The dynein light chain of *Stylonychia lemnae* poses a mixed problem for a binder. The face considered here is mostly helical, with a neighboring loop and a little strand. Greasy and aromatic side chains sit there among acids and lysines, so a binder must bury nonpolar surface without stranding charge. The starting binder is a nanobody, which approaches with its three CDR loops. Everything below, structures and outcomes alike, was computed by a model that judges predicted interfaces; nothing was measured, and whether any of these designs truly binds is unknown.

Target, dynein light chain: MVDQPSLYKQKRQFSYYSKNVEQTAKNVISIYKKDNGDQEYEPLKAQDWTKKLATDITREIQNKKCLDETKFKLKVDVMILDKDSVGFHMSSSCLWDNEADGNISIQEDFESYYIIVSIFGFFRH

Starting nanobody: QVQLVESGGGLVQPGRSLRLSCAASGYSFSVLRRAWYRQAPGKQRELVASINYFGNRNYADSVKGRFTISRDNGKNTVYLQMNSLKPEDTAVYYCNVPVLDYWGQGTQVTVSS

The predicted pose of the binder on its target:
Amino acid sequence: MVDQPSLYKQKRQFSYYSKNVEQTAKNVISIYKKDNGDQEYEPLKAQDWTKKLATDITREIQNKKCLDETKFKLKVDVMILDKDSVGFHMSSSCLWDNEADGNISIQEDFESYYIIVSIFGFFRH
Amino acid sequence: QVQLVESGGGLVQPGRSLRLSCAASGYSFSVLRRAWYRQAPGKQRELVASINYFGNRNYADSVKGRFTISRDNGKNTVYLQMNSLKPEDTAVYYCNVPVLDYWGQGTQVTVSS
Repeated sequence: MVDQPSLYKQKRQFSYYSKNVEQTAKNVISIYKKDNGDQEYEPLKAQDWTKKLATDITREIQNKKCLDETKFKLKVDVMILDKDSVGFHMSSSCLWDNEADGNISIQEDFESYYIIVSIFGFFRH
Repeated sequence: QVQLVESGGGLVQPGRSLRLSCAASGYSFSVLRRAWYRQAPGKQRELVASINYFGNRNYADSVKGRFTISRDNGKNTVYLQMNSLKPEDTAVYYCNVPVLDYWGQGTQVTVSS
């Protein structure tokens, strides 16, 4: 067993799983885009939709077993931004485990709005 | 694993009403469009009604004014209220999620004297 210490270290890092997590989230967003991508932006519907999309992404990550839940906590943030509104900027600063923890950011362009999904993975000690 | 289960079909006399239900389980798709199709013996499957997450509804001309599609997003369930039933409404009714091509097993509706 040549790479067992390296594989053990890799499986303690969010980056080992992040491609599967990202692709799974992109698939959920793609389904939403195909289904309702031309829907006009509405604030109250966007509020409810962000909640549902975050839940669906989290559940799909769990159902596909994209990472080991006993080793990682996940946080999924979803934003929906009206293309007709003023600009928006957001930054994050993380005081965390630089080797084990990580994040993914996905932006998808719909007809009248943008969807931004940020996924944070935190290793459990 | 996603399952769609129709219920509420049966044998009824012309002019009566039925309400079909379609419950989805195994995965939440509360924001996706839901639809009802039907297929009579010897005919192609046809769209009856669809409803998107925002409540926008479409109906086949043959059922407009008689059928009403609705959804309960909290229960992940879609309904088809069928009023003033006619013999030509006799078919197997299927619910589906068009974007995912998921289909239920179907429920028989028979309208006969």

Residues are numbered sequentially along each chain as shown, not by an antibody scheme. The starting nanobody is the first baseline, and an edited design replaces it only when its predicted binding is stronger.

The first round combined Tyr27Gly/Ser28Arg/Leu32Arg, all in CDR1. In the baseline, Leu32 packed against the target's Ile31 and Asp35, while Tyr27 and Ser28 made only slight contact near Asp56. Predicted binding was much weaker, and the baseline stood. The model gave no reliable placement for the new side chains. One possible reason is that a charged arginine replaced a greasy leucine beside Ile31, though the three edits can't be separated.

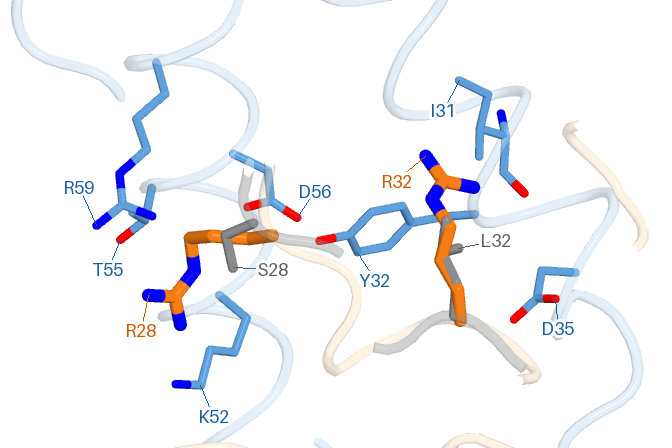
Leu32Arg and Ser28Arg near the target's Ile31, Asp35, Asp56 and Arg59, with the old side chain in gray, the new one in orange and the target's residues in blue. Only one of the repeated predictions is pictured each time, with dashes for its possible hydrogen bonds; the text goes by what most predictions agree on, which may be fewer bonds.

The second round, also in CDR1, was Ser28Asn/Val31Ile/Leu32Ile. Val31 had been resting on the target's Tyr32, Trp49 and Lys52, next to Leu32's contacts with Ile31 and Asp35. Again the predicted binding was much weaker, so nothing was carried forward. No trustworthy contacts came with it. All three changes are chemically mild, which suggests that side-chain shape matters here as well as greasiness.

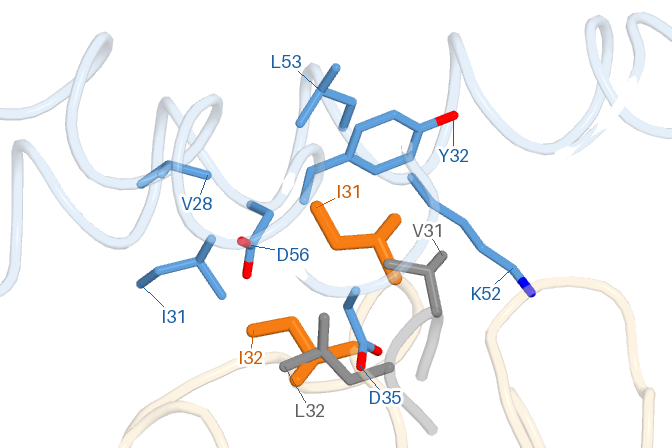
Val31Ile and Leu32Ile beside the target's Ile31, Tyr32, Asp35 and Lys52.

Next came a single edit, Val31Thr, which swaps a methyl group for a hydroxyl at the spot facing Tyr32, Trp49 and Lys52. Predicted binding was about the same, and the baseline was kept. Thr31 held all three packing contacts and added a hydrogen bond to the target's Tyr32, while the binder's Tyr53 now packed on Asp48. The extra polar contact may simply have offset the cost of burying a more polar side chain.

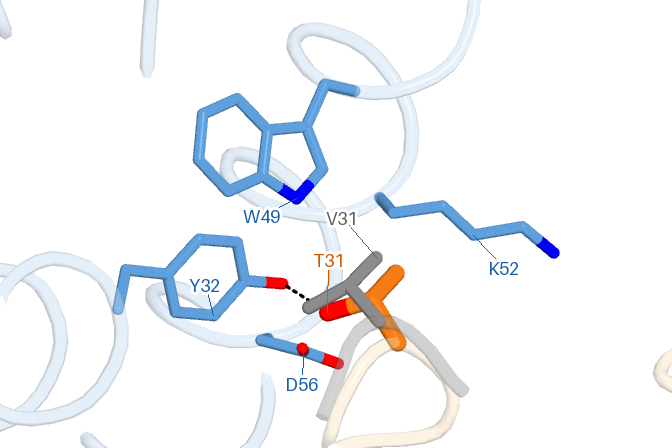
Val31Thr facing the target's Tyr32, Trp49 and Lys52.

Val31Ile returned in the following round, joined by Phe54Leu in CDR2 and Leu100Ile in CDR3. Phe54 had packed on the target's Gln39, Lys45 and Trp49, and Leu100 on Ile31. This combination was predicted to bind much more weakly, leaving the baseline unchanged. Its pose was too uncertain to read contacts from. Losing the aromatic ring near Trp49 may have hurt, but the round cannot single out any one edit.

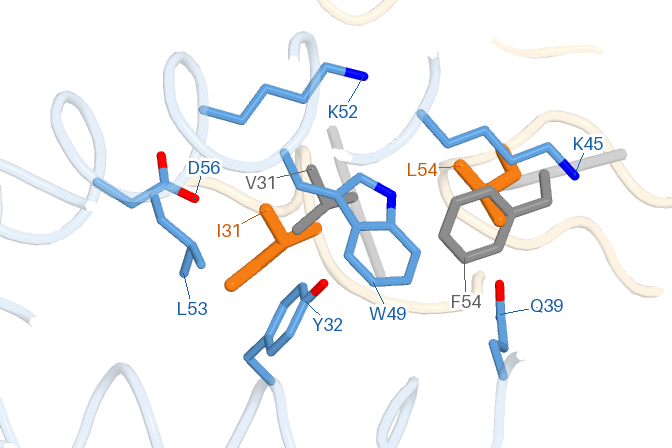
Val31Ile and Phe54Leu near the target's Tyr32, Gln39, Lys45 and Trp49.

Val99Thr then tested CDR3 alone. Val99 packed against the target's Lys34 and Asp35. Predicted binding was weaker, and valine stayed. The new side chain had no dependable placement, but threonine is close to valine in size, so its added polarity is the likelier culprit.

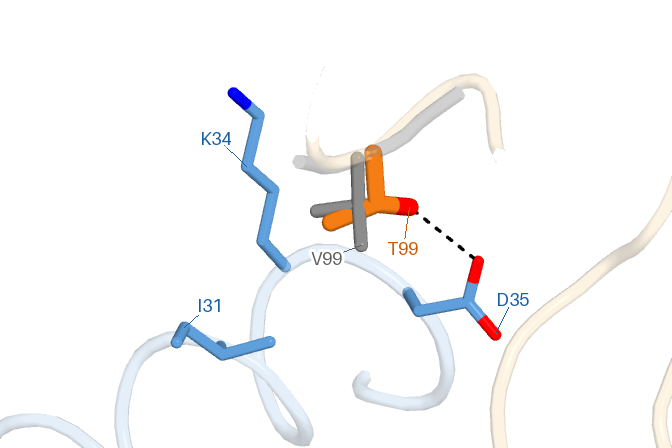
Val99Thr beside the target's Ile31, Lys34 and Asp35.

Asn56Phe put a large aromatic ring at the end of CDR2, where Asn56 had only brushed the target's Gln39. The edit was not adopted: predicted binding was weaker. With no dependable contacts to examine, the best guess is that a bulky, greasy ring gains little next to a polar glutamine.

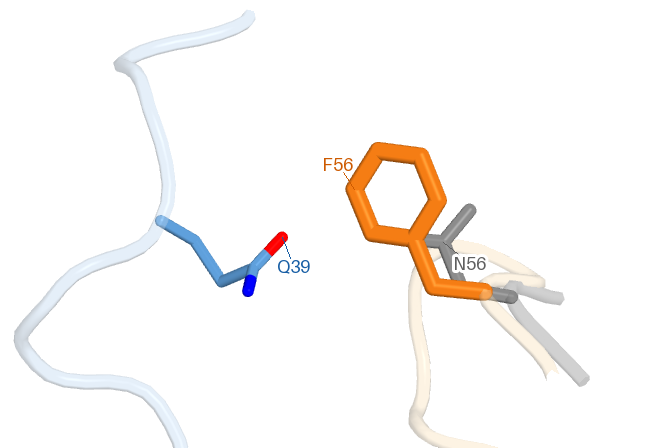
Asn56Phe next to the target's Gln39.

The next round went back to position 31 with Val31Ala, trimming the side chain that touched Tyr32, Trp49 and Lys52. This time predicted binding was stronger, and Ala31 entered the baseline. Alanine kept its contacts with the target's Tyr32 and Lys52 but gave up Trp49, while the binder's Tyr53 gained packing on Asp48 and Lys52. A smaller side chain may let neighboring residues settle more closely.

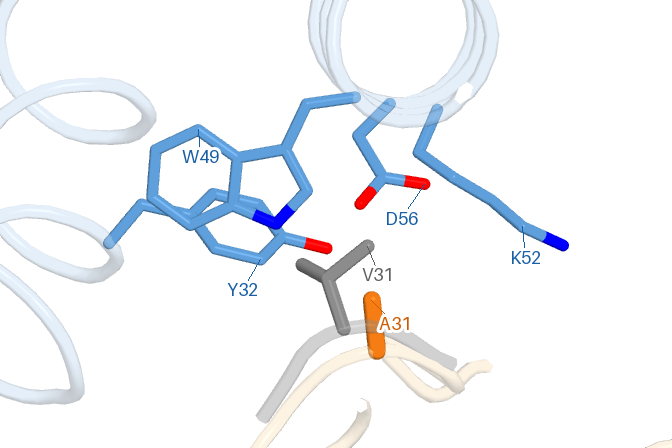
Val31Ala near the target's Tyr32, Trp49 and Lys52.

Gly55Asp added a negative charge to CDR2, at a glycine that had made no steady contact with the target. Predicted binding rose again, so Asp55 was carried forward. It formed a salt bridge with the target's Lys45, and the neighboring Phe54 gained packing on Glu42. Attraction between opposite charges is the natural explanation.

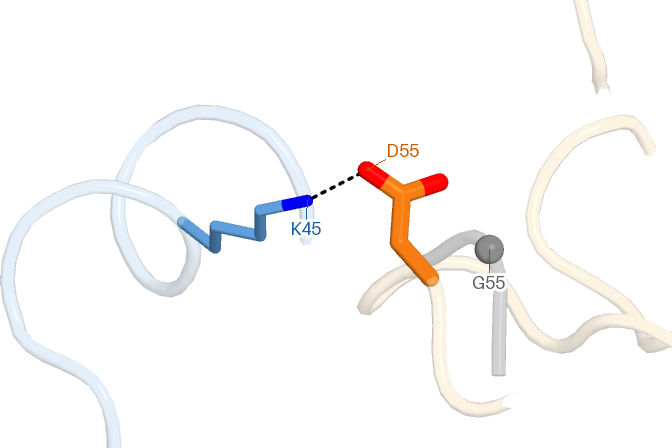
Gly55Asp and the target's Lys45.

Three edits followed together: Ser28Thr/Phe29Tyr/Asn52Tyr. Ser28 barely reached the target's Asp56 and Arg59, Phe29 packed on Val28, Tyr32 and Asp56, and Asn52 hydrogen-bonded to Gln39. Predicted binding was much stronger, and all three joined the baseline. Thr28 now packed on Arg59. Tyr29 packed on Ile31, Tyr32, Asp56 and Glu60, with a hydrogen bond to Glu60. Tyr52 exchanged its predecessor's hydrogen bond for packing on Gln39. Elsewhere, the binder's Arg33 gained a salt bridge with Asp35, and Phe54 reached Tyr113 while leaving Gln39. Tyrosine's mix of ring and hydroxyl suits such a surface, but the gain belongs to the set.

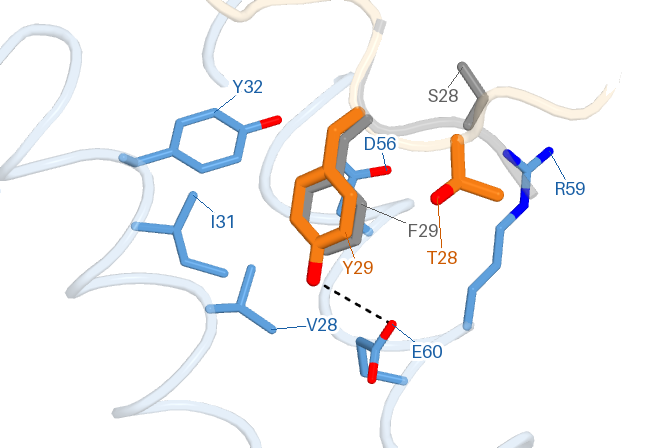
Phe29Tyr and Ser28Thr near the target's Tyr32, Asp56, Arg59 and Glu60.

Tyr53Phe removed a single hydroxyl from CDR2. Tyr53 hydrogen-bonded to the target's Asp48 and packed on Asp48 and Trp49. The result was weaker predicted binding, and tyrosine stayed. Phe53 actually packed more widely, on Lys45, Asp48, Trp49 and Lys52, but the hydrogen bond was gone. The extra packing apparently did not make up for it.

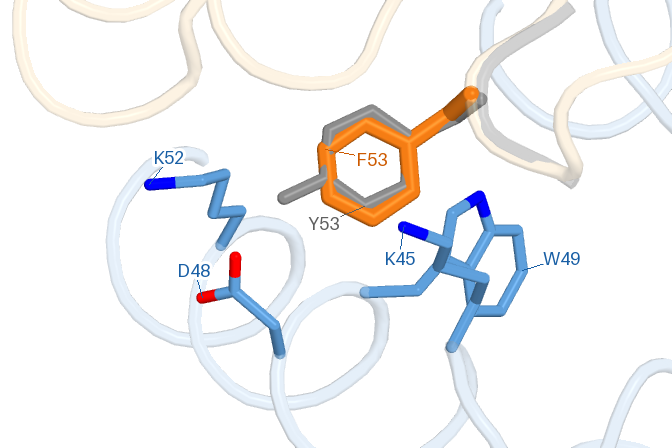
Tyr53Phe among the target's Lys45, Asp48, Trp49 and Lys52.

Leu32Ile, part of an earlier combination, was now tried alone. Leu32 packed on the target's Ile31, Tyr32 and Asp35. Predicted binding was much weaker and the edit was dropped. The model could not place the isoleucine dependably. Since the two side chains are equally greasy and contain the same atoms, the difference probably lies in shape.

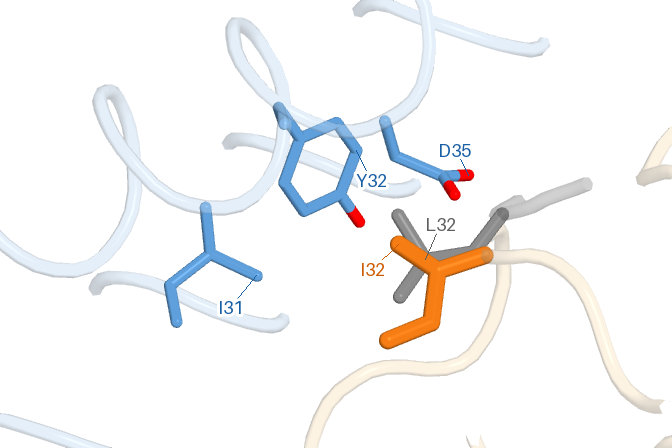
Leu32Ile beside the target's Ile31, Tyr32 and Asp35.

A CDR2 round changed three neighbors at once: Tyr53Lys/Phe54Ser/Asp55Asn. Besides Tyr53's contacts with Asp48 and Trp49, this touched Phe54, which packed on the target's Tyr41, Glu42, Lys45, Trp49 and Tyr113, and Asp55, by now only grazing Lys45. Much weaker binding was predicted, and the baseline held. No clear interface emerged. The set removed two aromatic rings and a negative charge, any of which could matter.

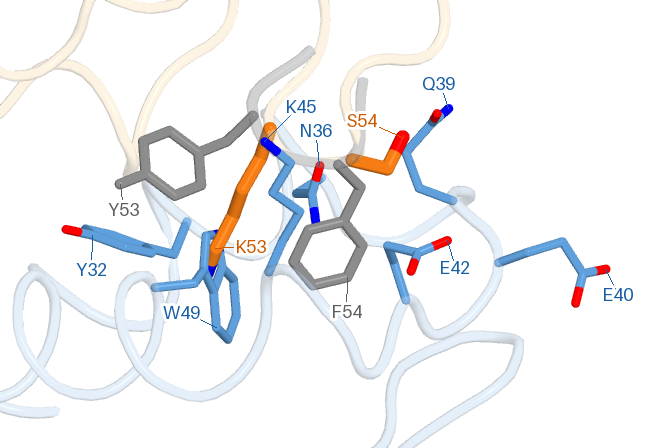
Phe54Ser and Tyr53Lys near the target's Glu40, Glu42, Lys45 and Trp49.

Asp55Thr examined that charge by itself, at a residue in slight contact with the target's Lys45. Predicted binding fell sharply, so aspartate remained. Thr55 made no steady contact, and Phe54 lost its packing on Glu42 and Tyr113, although Tyr29 picked up Val28. Losing a negative charge near a lysine probably contributed.

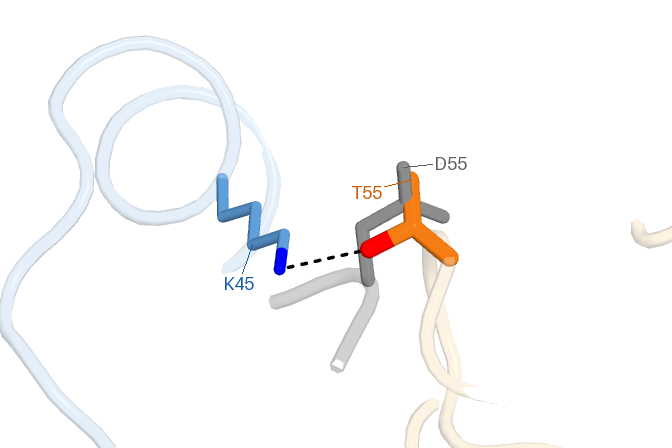
Asp55Thr and the target's Lys45.

Tyr29Phe/Ala31Ile/Tyr52Asn revisited three positions that had already changed. Tyr29 supplied the hydrogen bond to Glu60, Ala31 packed on Tyr32 and Lys52, and Tyr52 packed on Gln39. Predicted binding was much weaker, and the baseline was unchanged. Phe29 kept a broad greasy contact but not the bond to Glu60; Ile31 regained Trp49; Asn52 hydrogen-bonded to Gln39. Meanwhile Arg33 lost its salt bridge with Asp35, and Phe54 lost Tyr113. Fewer polar links to the target's acids may explain part of the drop, with the blame shared among the edits.

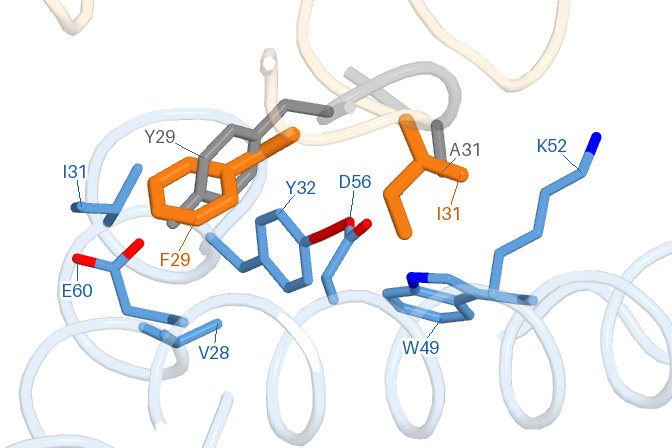
Tyr29Phe and Ala31Ile near the target's Tyr32, Trp49, Lys52 and Glu60.

Tyr52Leu isolated one of those positions, replacing the ring that packed on Gln39. It was predicted to bind much more weakly and was set aside. Leu52 only skimmed the target's Asn36 and Gln39, and Phe54 again lost Glu42 and Tyr113. Leucine has neither tyrosine's ring nor its hydroxyl, and seems a poor match for this polar patch.

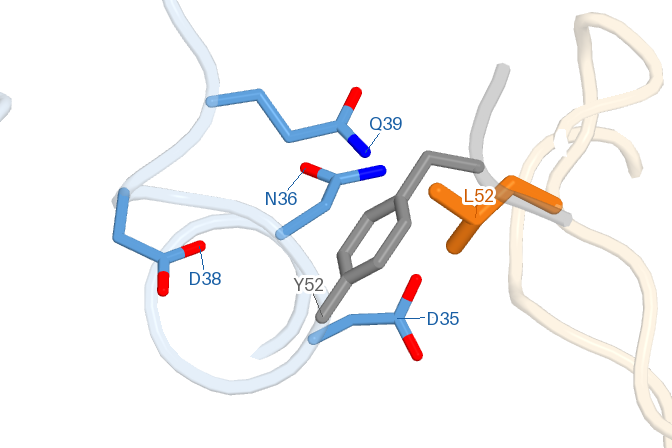
Tyr52Leu near the target's Asn36, Asp38 and Gln39.

Arg33Tyr/Phe54Val/Leu100Met spanned all three loops. Arg33 met Asp35 twice, through a backbone hydrogen bond and a side-chain salt bridge; Phe54 covered its patch around Trp49, and Leu100 packed on Ile31. Much weaker binding was predicted, and none of the edits was kept. The contacts could not be resolved. Loss of the positive charge facing Asp35 and of Phe54's ring are both plausible causes.

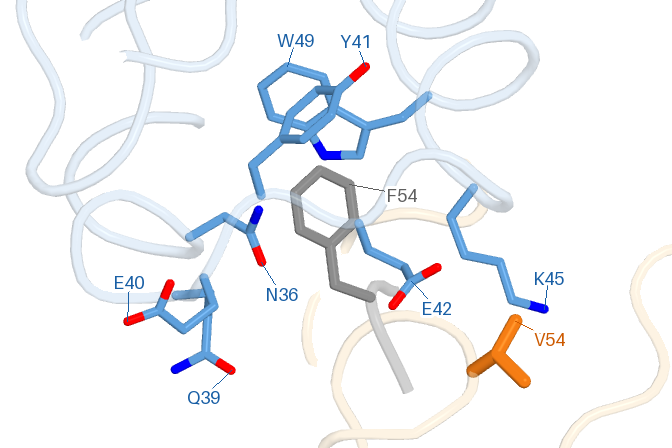
Phe54Val near the target's Tyr41, Glu42, Lys45 and Trp49.

The last round was Arg33Ser/Tyr52Asp/Val99Phe. It altered Arg33's pairing with Asp35, Tyr52's packing on Gln39 and Val99's packing on Lys34 and Asp35. Predicted binding was again much weaker, and the baseline survived. With no reliable pose, the cause stays open, though replacing arginine with serine removes the charge that had paired with Asp35.

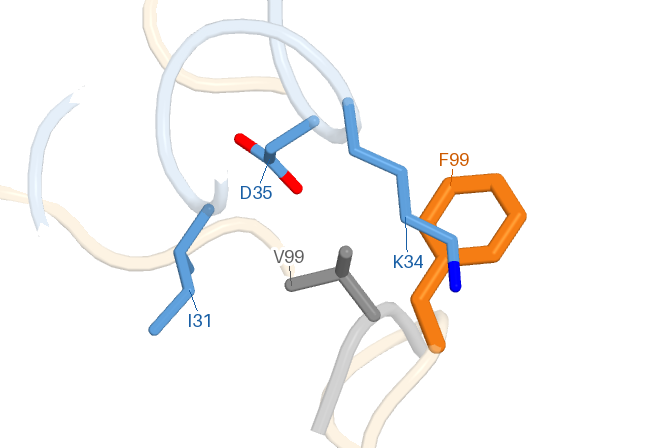
Val99Phe beside the target's Ile31, Lys34 and Asp35.

The best design overall is therefore the one that emerged from the Ser28Thr/Phe29Tyr/Asn52Tyr round, which also carries Val31Ala and Gly55Asp. Its predicted binding is much stronger than the starting nanobody's.

Final nanobody: QVQLVESGGGLVQPGRSLRLSCAASGYTYSALRRAWYRQAPGKQRELVASIYYFDNRNYADSVKGRFTISRDNGKNTVYLQMNSLKPEDTAVYYCNVPVLDYWGQGTQVTVSS

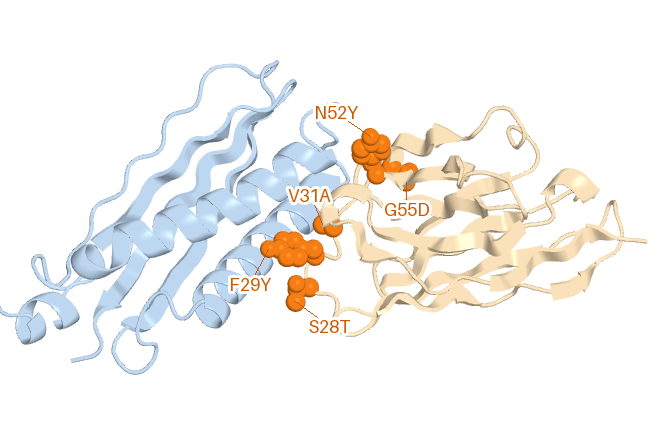
The whole final complex, with the target in pale blue, the binder in pale orange and the side chains that differ from the start as orange spheres.

What do the predictions favor against this target? In CDR1, they favor leucine at 32 over even its close relative isoleucine, and a small residue at 31: alanine did best, threonine matched valine, and isoleucine appeared only in combinations that failed to improve. Tyrosine at 29 can pack on the helix and hydrogen-bond to Glu60, and arginine at 33 pairs with Asp35, but neither was tested alone.

In CDR2, Tyr53 needs its hydroxyl as well as its ring, and position 52 favors tyrosine over leucine. Phe54 spans the patch around Trp49, though its replacements were always tested in company. Aspartate suits position 55, near Lys45, and asparagine is preferred to phenylalanine at 56, where it hydrogen-bonds to Gln39 in the final model. In CDR3, Val99 should stay greasy and modest in size, with the case against phenylalanine less certain; Leu100, on Ile31, was changed only within combinations.

The things to avoid are polar swaps at greasy contacts, lost partners for the target's acids and Lys45, and the assumption that a similar side chain will fit equally well.